The target is a bacterial baseplate J/gp47 family protein, possibly a single domain of it: DAVRPVGSTFGVFAPVLVTANEAMATTTASGYKHAAIVALVQAAVQSYINGLVIGQTLPYTKLSQLAYGASPAVTNVTGITLNGGTADLTATNQQVIKAGTISVT

The starting binder is a 119-residue nanobody: QVQLQESGGGLVQAGGSLRLSCAASGITISDYFLAWYRQTPGKQRERIAIIFDDGGTFYVDSVKGRFTISRDDAKNTMYLQMNSLIPEDTAVYYCNLQDPLSPSGPQFWGRGTQVTVSS

Here is the predicted structure of the unmutated complex.
Amino acid sequence: DAVRPVGSTFGVFAPVLVTANEAMATTTASGYKHAAIVALVQAAVQSYINGLVIGQTLPYTKLSQLAYGASPAVTNVTGITLNGGTADLTATNQQVIKAGTISVT
Amino acid sequence: QVQLQESGGGLVQAGGSLRLSCAASGITISDYFLAWYRQTPGKQRERIAIIFDDGGTFYVDSVKGRFTISRDDAKNTMYLQMNSLIPEDTAVYYCNLQDPLSPSGPQFWGRGTQVTVSS
């Protein structure tokens, strides 16, 4: 039709997805169910990562912040990795970061 | 060596206010998450407030709206402003530094300061 399908597709690029796989171990305060706290942390991490926009970096230390902010029952966080390492995960103006495997124990 | 020194505790009437300070030496707080914990006898220590290195904060419901955590990185000191105190706030208050990269670092703790709220 006269809808500009050619015009609307030229020069438009979908961003390339950069997958963020993260792992961490949490310590839960006595009197709390560890599994419930792990679930809160996992949800907080996943939600944050999937809310990132094109070009936005995922700082490695943000993962720690998300865990402590998910519940006051989180008393320690160890073994944090982001794609197997400790570097920030960057994105170009053509890339967006999305959550892959979010492992919290 | 690393030392965290709390001050500003004491006896206060219900409805009153206190401001706790935690001065750090041997460590630079700017790179750390900072927290206040409190402990009553027979109970485990609970985290009641945390302030992150970007200034974001999180509070437990029992103190939200009454307590304010803050940091002054230039003075290497954090604070807890405690308003509208109630007897249930009676506890030993501890400051705590948490390494954002915590895969290997121990937490650092102050010695604690007593807050007693009389009715």

Numbering runs sequentially along each chain, with no antibody scheme. The site combines a helical stretch of the target (Y60 to G69) with the loop and strand that follow. The binder's F33, I50, F52 and Q98 surround target Y68, while its CDR3 reaches target Y60, T61 and S64. In the framework, binder R47 hydrogen bonds to the backbone of target Y68, S71 and V74, and binder Q44 to that of target S30.

All structures and binding effects here are computed, and none is measured. Each round mutates the binder and is compared with the template, the best design so far.

## Round 1: P100→T and P103→V

Both prolines are in CDR3. P100 makes a backbone hydrogen bond to target S64, and P103 grazes target V77, T78 and I80. The pair gives a large predicted loss and is discarded. The variant has no reliable pose, so contacts cannot explain this. Removing both prolines may loosen the loop, but neither mutation can be blamed individually.

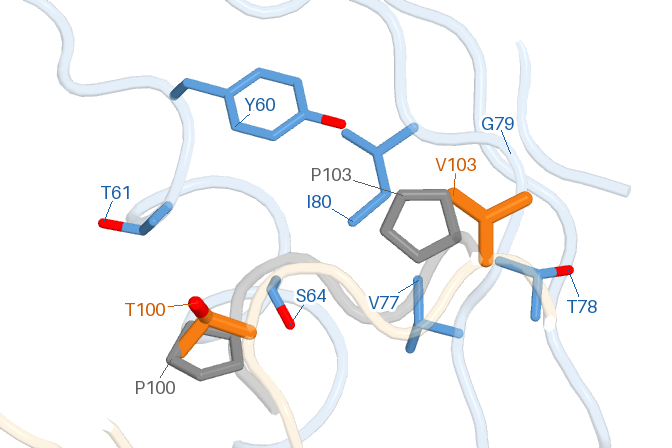
P100→T and P103→V overlaid on the template pose near target S64, V77 and I80, with old side chains gray, new ones orange and target residues blue. These views use one predicted model apiece and draw its polar contacts as dashes; the text goes by what most predictions agree on, which may be fewer bonds.

## Round 2: G105→P

G105, in CDR3, has no consistent contact with the target. Predicted binding falls sharply, no dependable pose emerges, and glycine stays. Proline restricts backbone angles and lacks an amide hydrogen, so it may prevent a shape this loop needs.

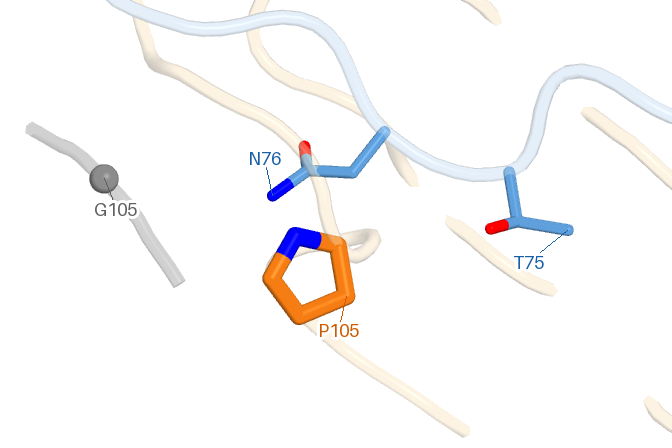
G105→P overlaid on the template pose beside target T75 and N76.

## Round 3: P103→I

This time P103, with its light touch on target V77, T78 and I80, changes alone. The result is a predicted gain and becomes the template. I103 forms a backbone-to-backbone hydrogen bond with target G79. Removing the proline ring frees an amide and relaxes the backbone, which probably helps CDR3 lie along the target. Valine would do that too, so round 1 may reflect P100→T or the combination.

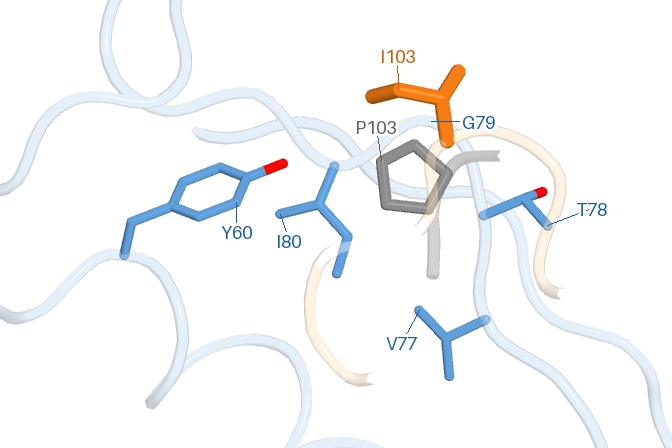
P103→I with target V77, T78, G79 and I80.

## Round 4: F33→H, P100→V and L101→K

F33 in CDR1 rests against target S64, Q65 and Y68. In CDR3, P100 now only brushes target S64, and L101 lies on target Y60. Together the mutations bring a predicted gain, and all are kept.

H33 hydrogen bonds to target S64 while still packing on Q65 and Y68. V100 meets target T61 and makes a backbone hydrogen bond to S64, whereas K101 hardly reaches target Y60. Histidine plausibly suits this partly polar helix face by offering both a flat ring and hydrogen bonding, though its contribution is not isolated.

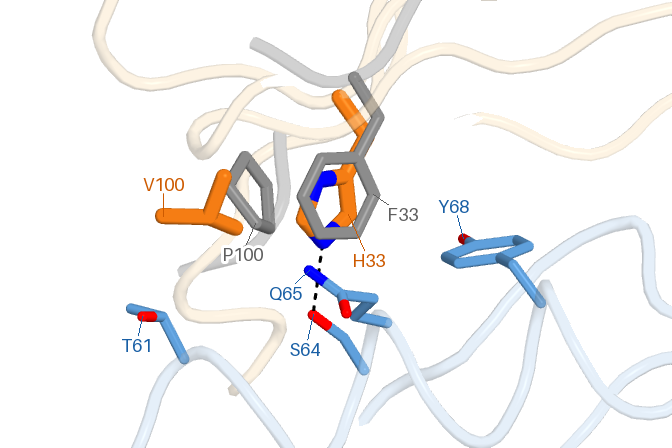
F33→H and P100→V against target T61, S64, Q65 and Y68.

## Round 5: H33→E and D54→G

H33 bonds to target S64 and packs on Q65 and Y68, while D54 in CDR2 hydrogen bonds to target Q65. A large predicted loss leaves the template unchanged. There is no trustworthy pose to inspect, but losing the ring and the aspartate together could undermine the hold on the helix.

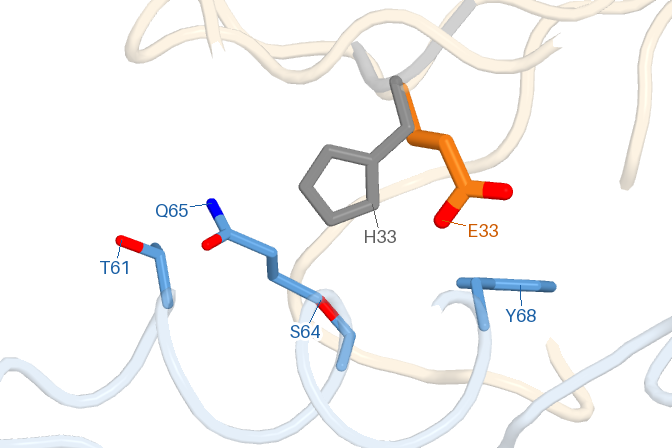
H33→E overlaid on the template pose near target S64, Q65 and Y68.

## Round 6: I50→P, F52→V and D54→W

All three sit in CDR2: I50 contacts target Y68, F52 covers target Q65 and Y68, and D54 bonds to Q65. The set is dropped after a steep predicted loss, with no convincing placement on the target. Proline could distort the binder's strand, valine covers less surface, and tryptophan puts bulk where a small polar group was. Any of these might be responsible.

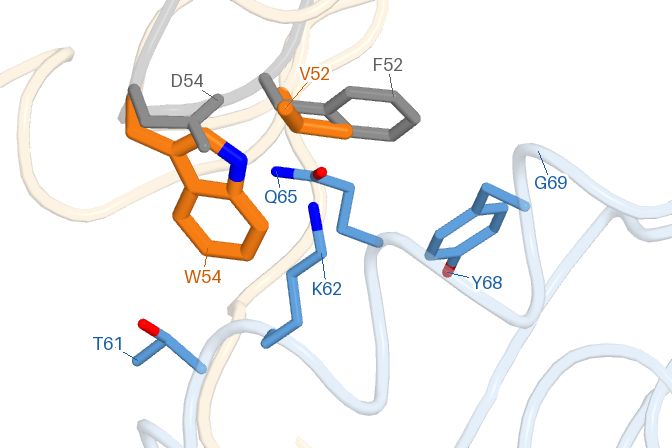
F52→V and D54→W overlaid on the template pose near target Q65, Y68 and G69.

## Round 7: H33→N and F52→L

H33 and F52 both lie against target Q65 and Y68, and H33 also bonds to target S64. The predicted loss is large, so both originals remain. Without a settled pose the cause is uncertain. Asparagine can still hydrogen bond and leucine is still hydrophobic, which suggests that ring shape matters at one position or both.

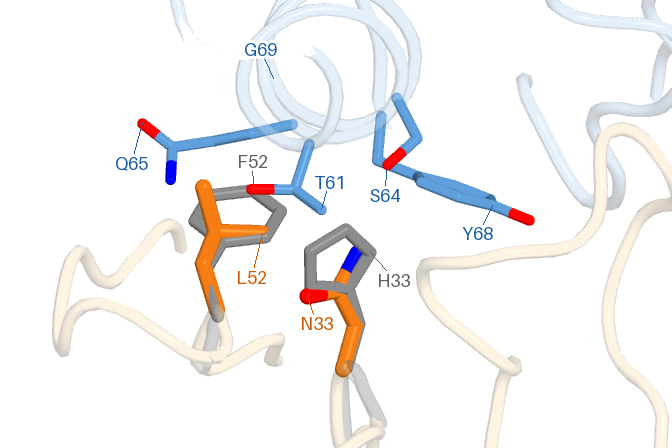
H33→N and F52→L overlaid on the template pose near target S64, Q65 and Y68.

## Round 8: Q98→R, K101→G and Q107→G

In CDR3, Q98 packs against target Y68 and hydrogen bonds to it and to the backbone of target T75. K101 skims target Y60, and Q107 bonds to target N76. This combination is a predicted loss and is set aside.

R98 keeps the packing and the T75 bond but no longer bonds to Y68. G101 lightly touches target Y60 and T61, G107 loses steady contact, and binder I103 loses its bond to target G79. Two new glycines may make the loop too mobile.

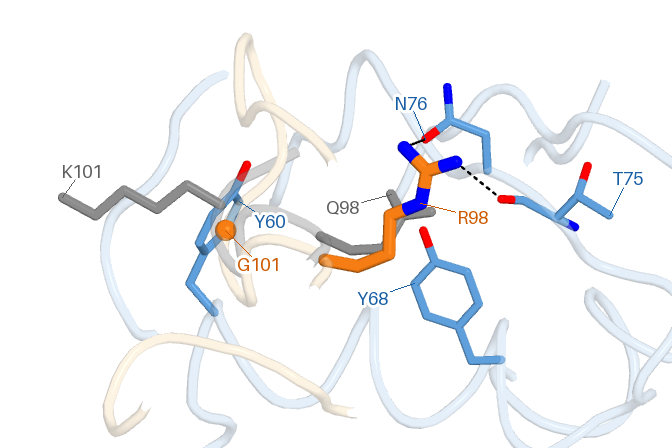
Q98→R and K101→G with target Y60, Y68, T75 and N76.

## Round 9: F58→L, K101→Y and I103→F

F58 in CDR2 has marginal contact with target G69, as K101 does with target Y60. I103 bonds to the backbone of target G79 and packs on T86. The outcome is a heavy predicted loss, and nothing is retained.

The binder shifts position, leaving L58 and Y101 without steady partners and F103 just grazing target Q42. The added CDR3 aromatics may not fit the original arrangement.

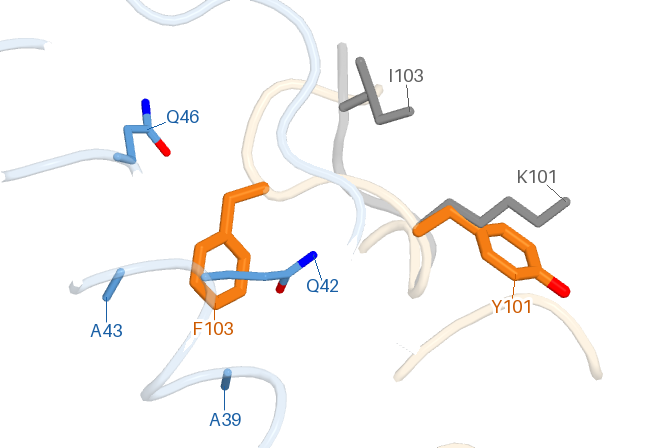
K101→Y and I103→F, with the old binder overlaid on the new pose, near target A39, Q42, A43 and Q46.

## Round 10: Q107→Y

Q107 hydrogen bonds to target N76. Tyrosine produces a predicted loss, so glutamine stays. Y107 packs against N76 without the bond, and binder S102 picks up contact with target V77. The extra packing apparently cannot replace a well-matched polar partner.

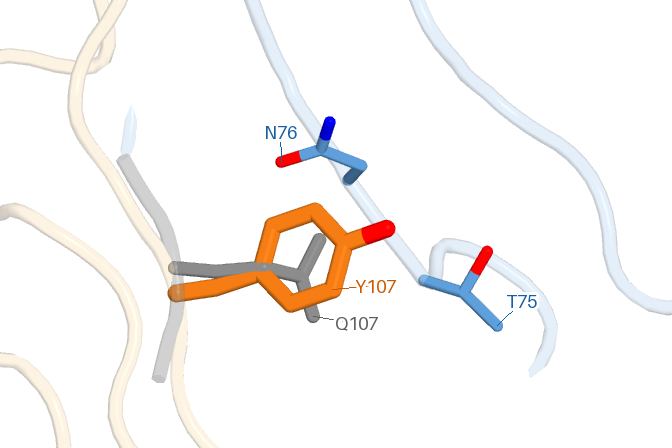
Q107→Y beside target T75 and N76.

## Round 11: G56→S and Q98→V

G56 in CDR2 has no regular target partner. Q98 packs on target Y68 and bonds to both Y68 and the T75 backbone. The pair earns a predicted gain and enters the template.

S56 adds a hydrogen bond to target Q65, while V98 keeps only the Y68 packing. Binder F52 gains contact with target G69, and binder H33 loses its Y68 contact. The new bond, a compact hydrophobic neighbor for the tyrosine, or both could explain the gain. Evidently Q98's hydrogen bonds are dispensable in this combination.

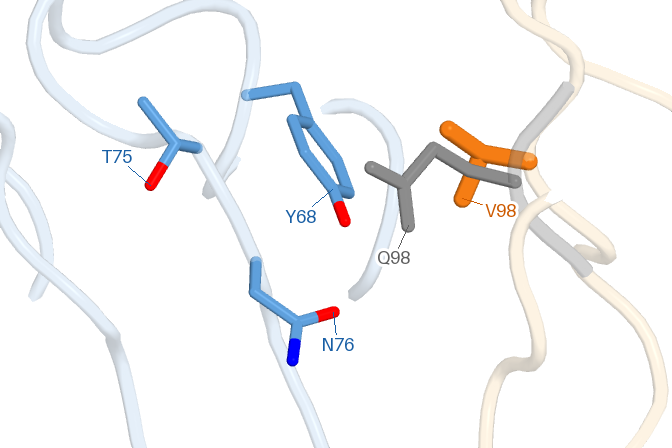
Q98→V with target Y68, T75 and N76.

## Round 12: D31→Q, L34→M, F58→L and P106→E

D31 and L34 in CDR1 and P106 in CDR3 make no lasting target contact. F58 now sits against target P72. All four mutations carry forward on a predicted gain.

L58 packs on target G69, and the other three still lack steady contacts. Binder H33 regains target Y68, while binder F52 leaves G69. These modest rearrangements do not clearly explain the gain, and indirect effects on loop shape are possible. F58→L also appears in round 9, so that loss more likely comes from its companions.

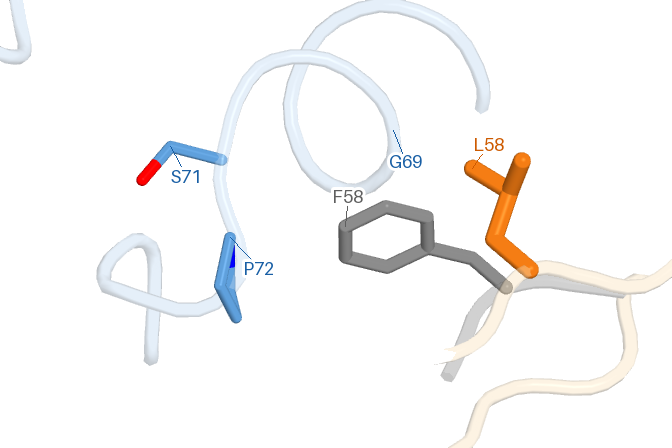
F58→L near target G69, S71 and P72.

## Round 13: I50→L

I50 packs against target Y68. Swapping it for its isomer causes a large predicted loss, and isoleucine is retained. L50 still touches Y68, but binder H33 loses its packing on target Q65 and binder D54 loses its bond to that residue. The different branching probably changes how the binder sits on the helix, disturbing contacts beyond the mutated position.

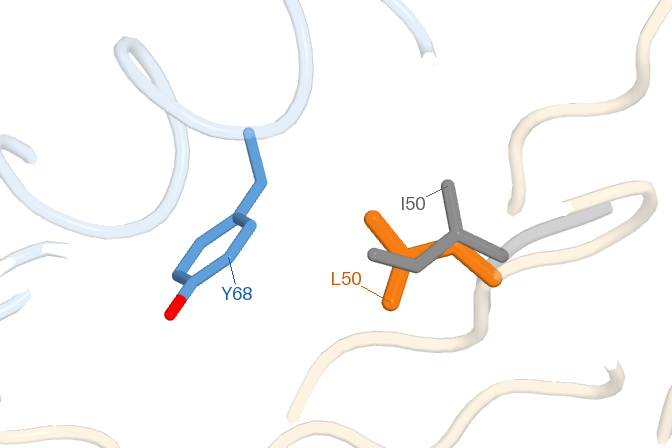
I50→L against target Y68.

## Round 14: V100→Q

V100 contacts target T61 and makes a backbone hydrogen bond to S64. Predicted binding is essentially unchanged, and the template keeps valine. Q100 packs on both T61 and S64 without that bond, and binder H33 loses contact with target Y68. The changes may roughly cancel.

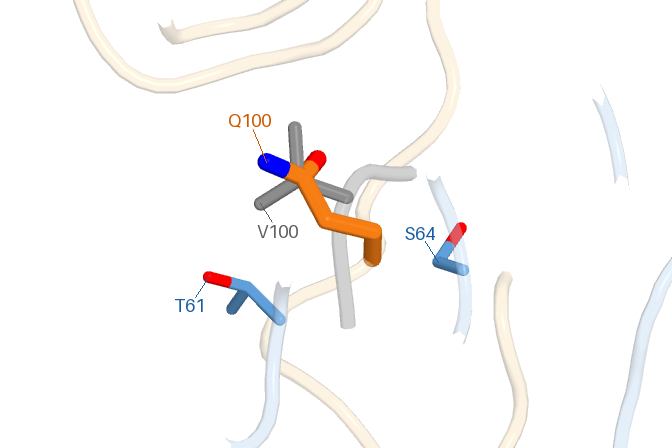
V100→Q beside target T61 and S64.

## Round 15: S102→L and G105→K

S102 packs on target V77 and I80 and pairs its backbone with target G79 and I80. G105 now makes a backbone hydrogen bond to target N76. A large predicted loss rules this variant out.

L102 keeps its packing and reaches target S64, but loses the I80 bond. K105 touches target T78 instead of bonding to N76, and binder H33 loses contact with target Q65. Larger side chains likely pry the loop away from the target backbone. As in round 2, glycine may be needed at 105, although here the effects cannot be separated.

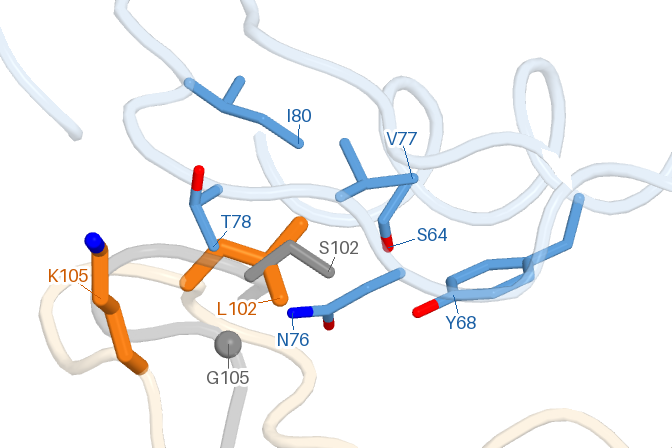
S102→L and G105→K with target S64, N76, V77, T78 and I80.

## Round 16: F52→L, D53→S, D54→N and L58→Y

In CDR2, F52 covers target Q65 and Y68, D53 brushes Q65, D54 bonds to it, and L58 rests on target G69. Predicted binding drops steeply, no reliable pose is found, and the template stands. Every variant replacing F52 or D54 behaves this way, suggesting a sensitive patch, but neither residue is ever changed alone.

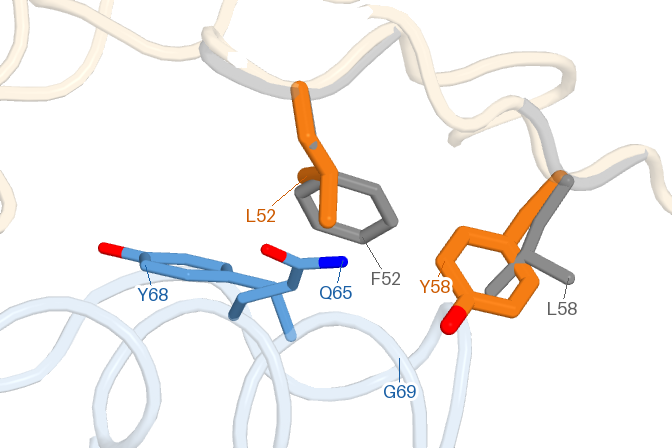
F52→L and L58→Y overlaid on the template pose near target Q65, Y68 and G69.

## Round 17: K101→G

K101 now packs on target Y60 and hydrogen bonds to it through the binder backbone. There is no clear predicted gain or loss, so lysine stays. G101 keeps the bond without the packing, suggesting that the side chain contributes little. This also makes K101→G a less likely cause of the loss in round 8.

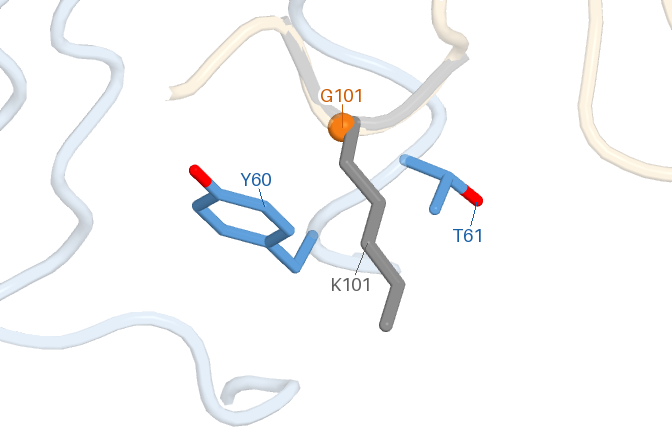
K101→G near target Y60 and T61.

## What the predictions favor

The best design is the template from round 12, a large predicted gain over the start with a confidently modelled interface. It carries D31→Q, F33→H, L34→M, G56→S, F58→L, Q98→V, P100→V, L101→K, P103→I and P106→E.

Its sequence is: QVQLQESGGGLVQAGGSLRLSCAASGITISQYHMAWYRQTPGKQRERIAIIFDDGSTLYVDSVKGRFTISRDDAKNTMYLQMNSLIPEDTAVYYCNLVDVKSISGEQFWGRGTQVTVSS

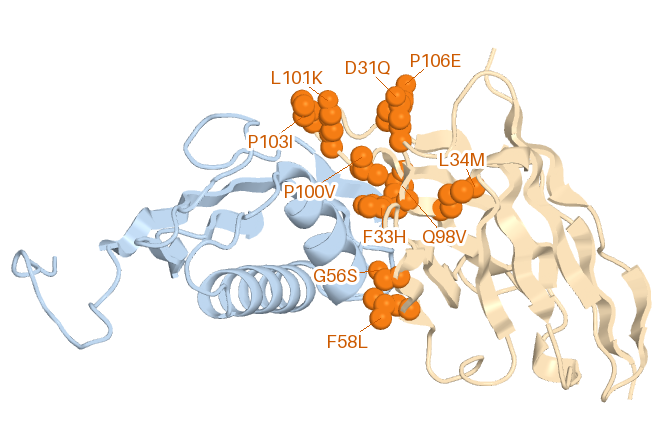
The final complex, with the target pale blue, the binder pale orange and side chains that differ from the start as orange spheres.

On the helix, the predictions favor close-fitting rings and hydrophobic groups around target Y68, supplied by binder H33, I50, F52 and V98. Polar partners complete the patch: binder H33 for target S64, and binder D54 and S56 for target Q65. Framework Q44 and R47 keep their hydrogen bonds from start to finish, though neither is tested by mutation.

Along target N76 to I80, the predictions favor backbone hydrogen bonding from CDR3, with small residues at binder 102 and 105, isoleucine over proline at 103, and glutamine at 107. Binder 100 and 101 are more forgiving, accepting glutamine and glycine respectively.

The models argue against leucine at binder 50, proline at 105 and tyrosine at 107. With less certainty, since these changes come in groups, they also disfavor removing the rings at 33 and 52, replacing D54, or adding bulk where CDR3 runs against the target backbone.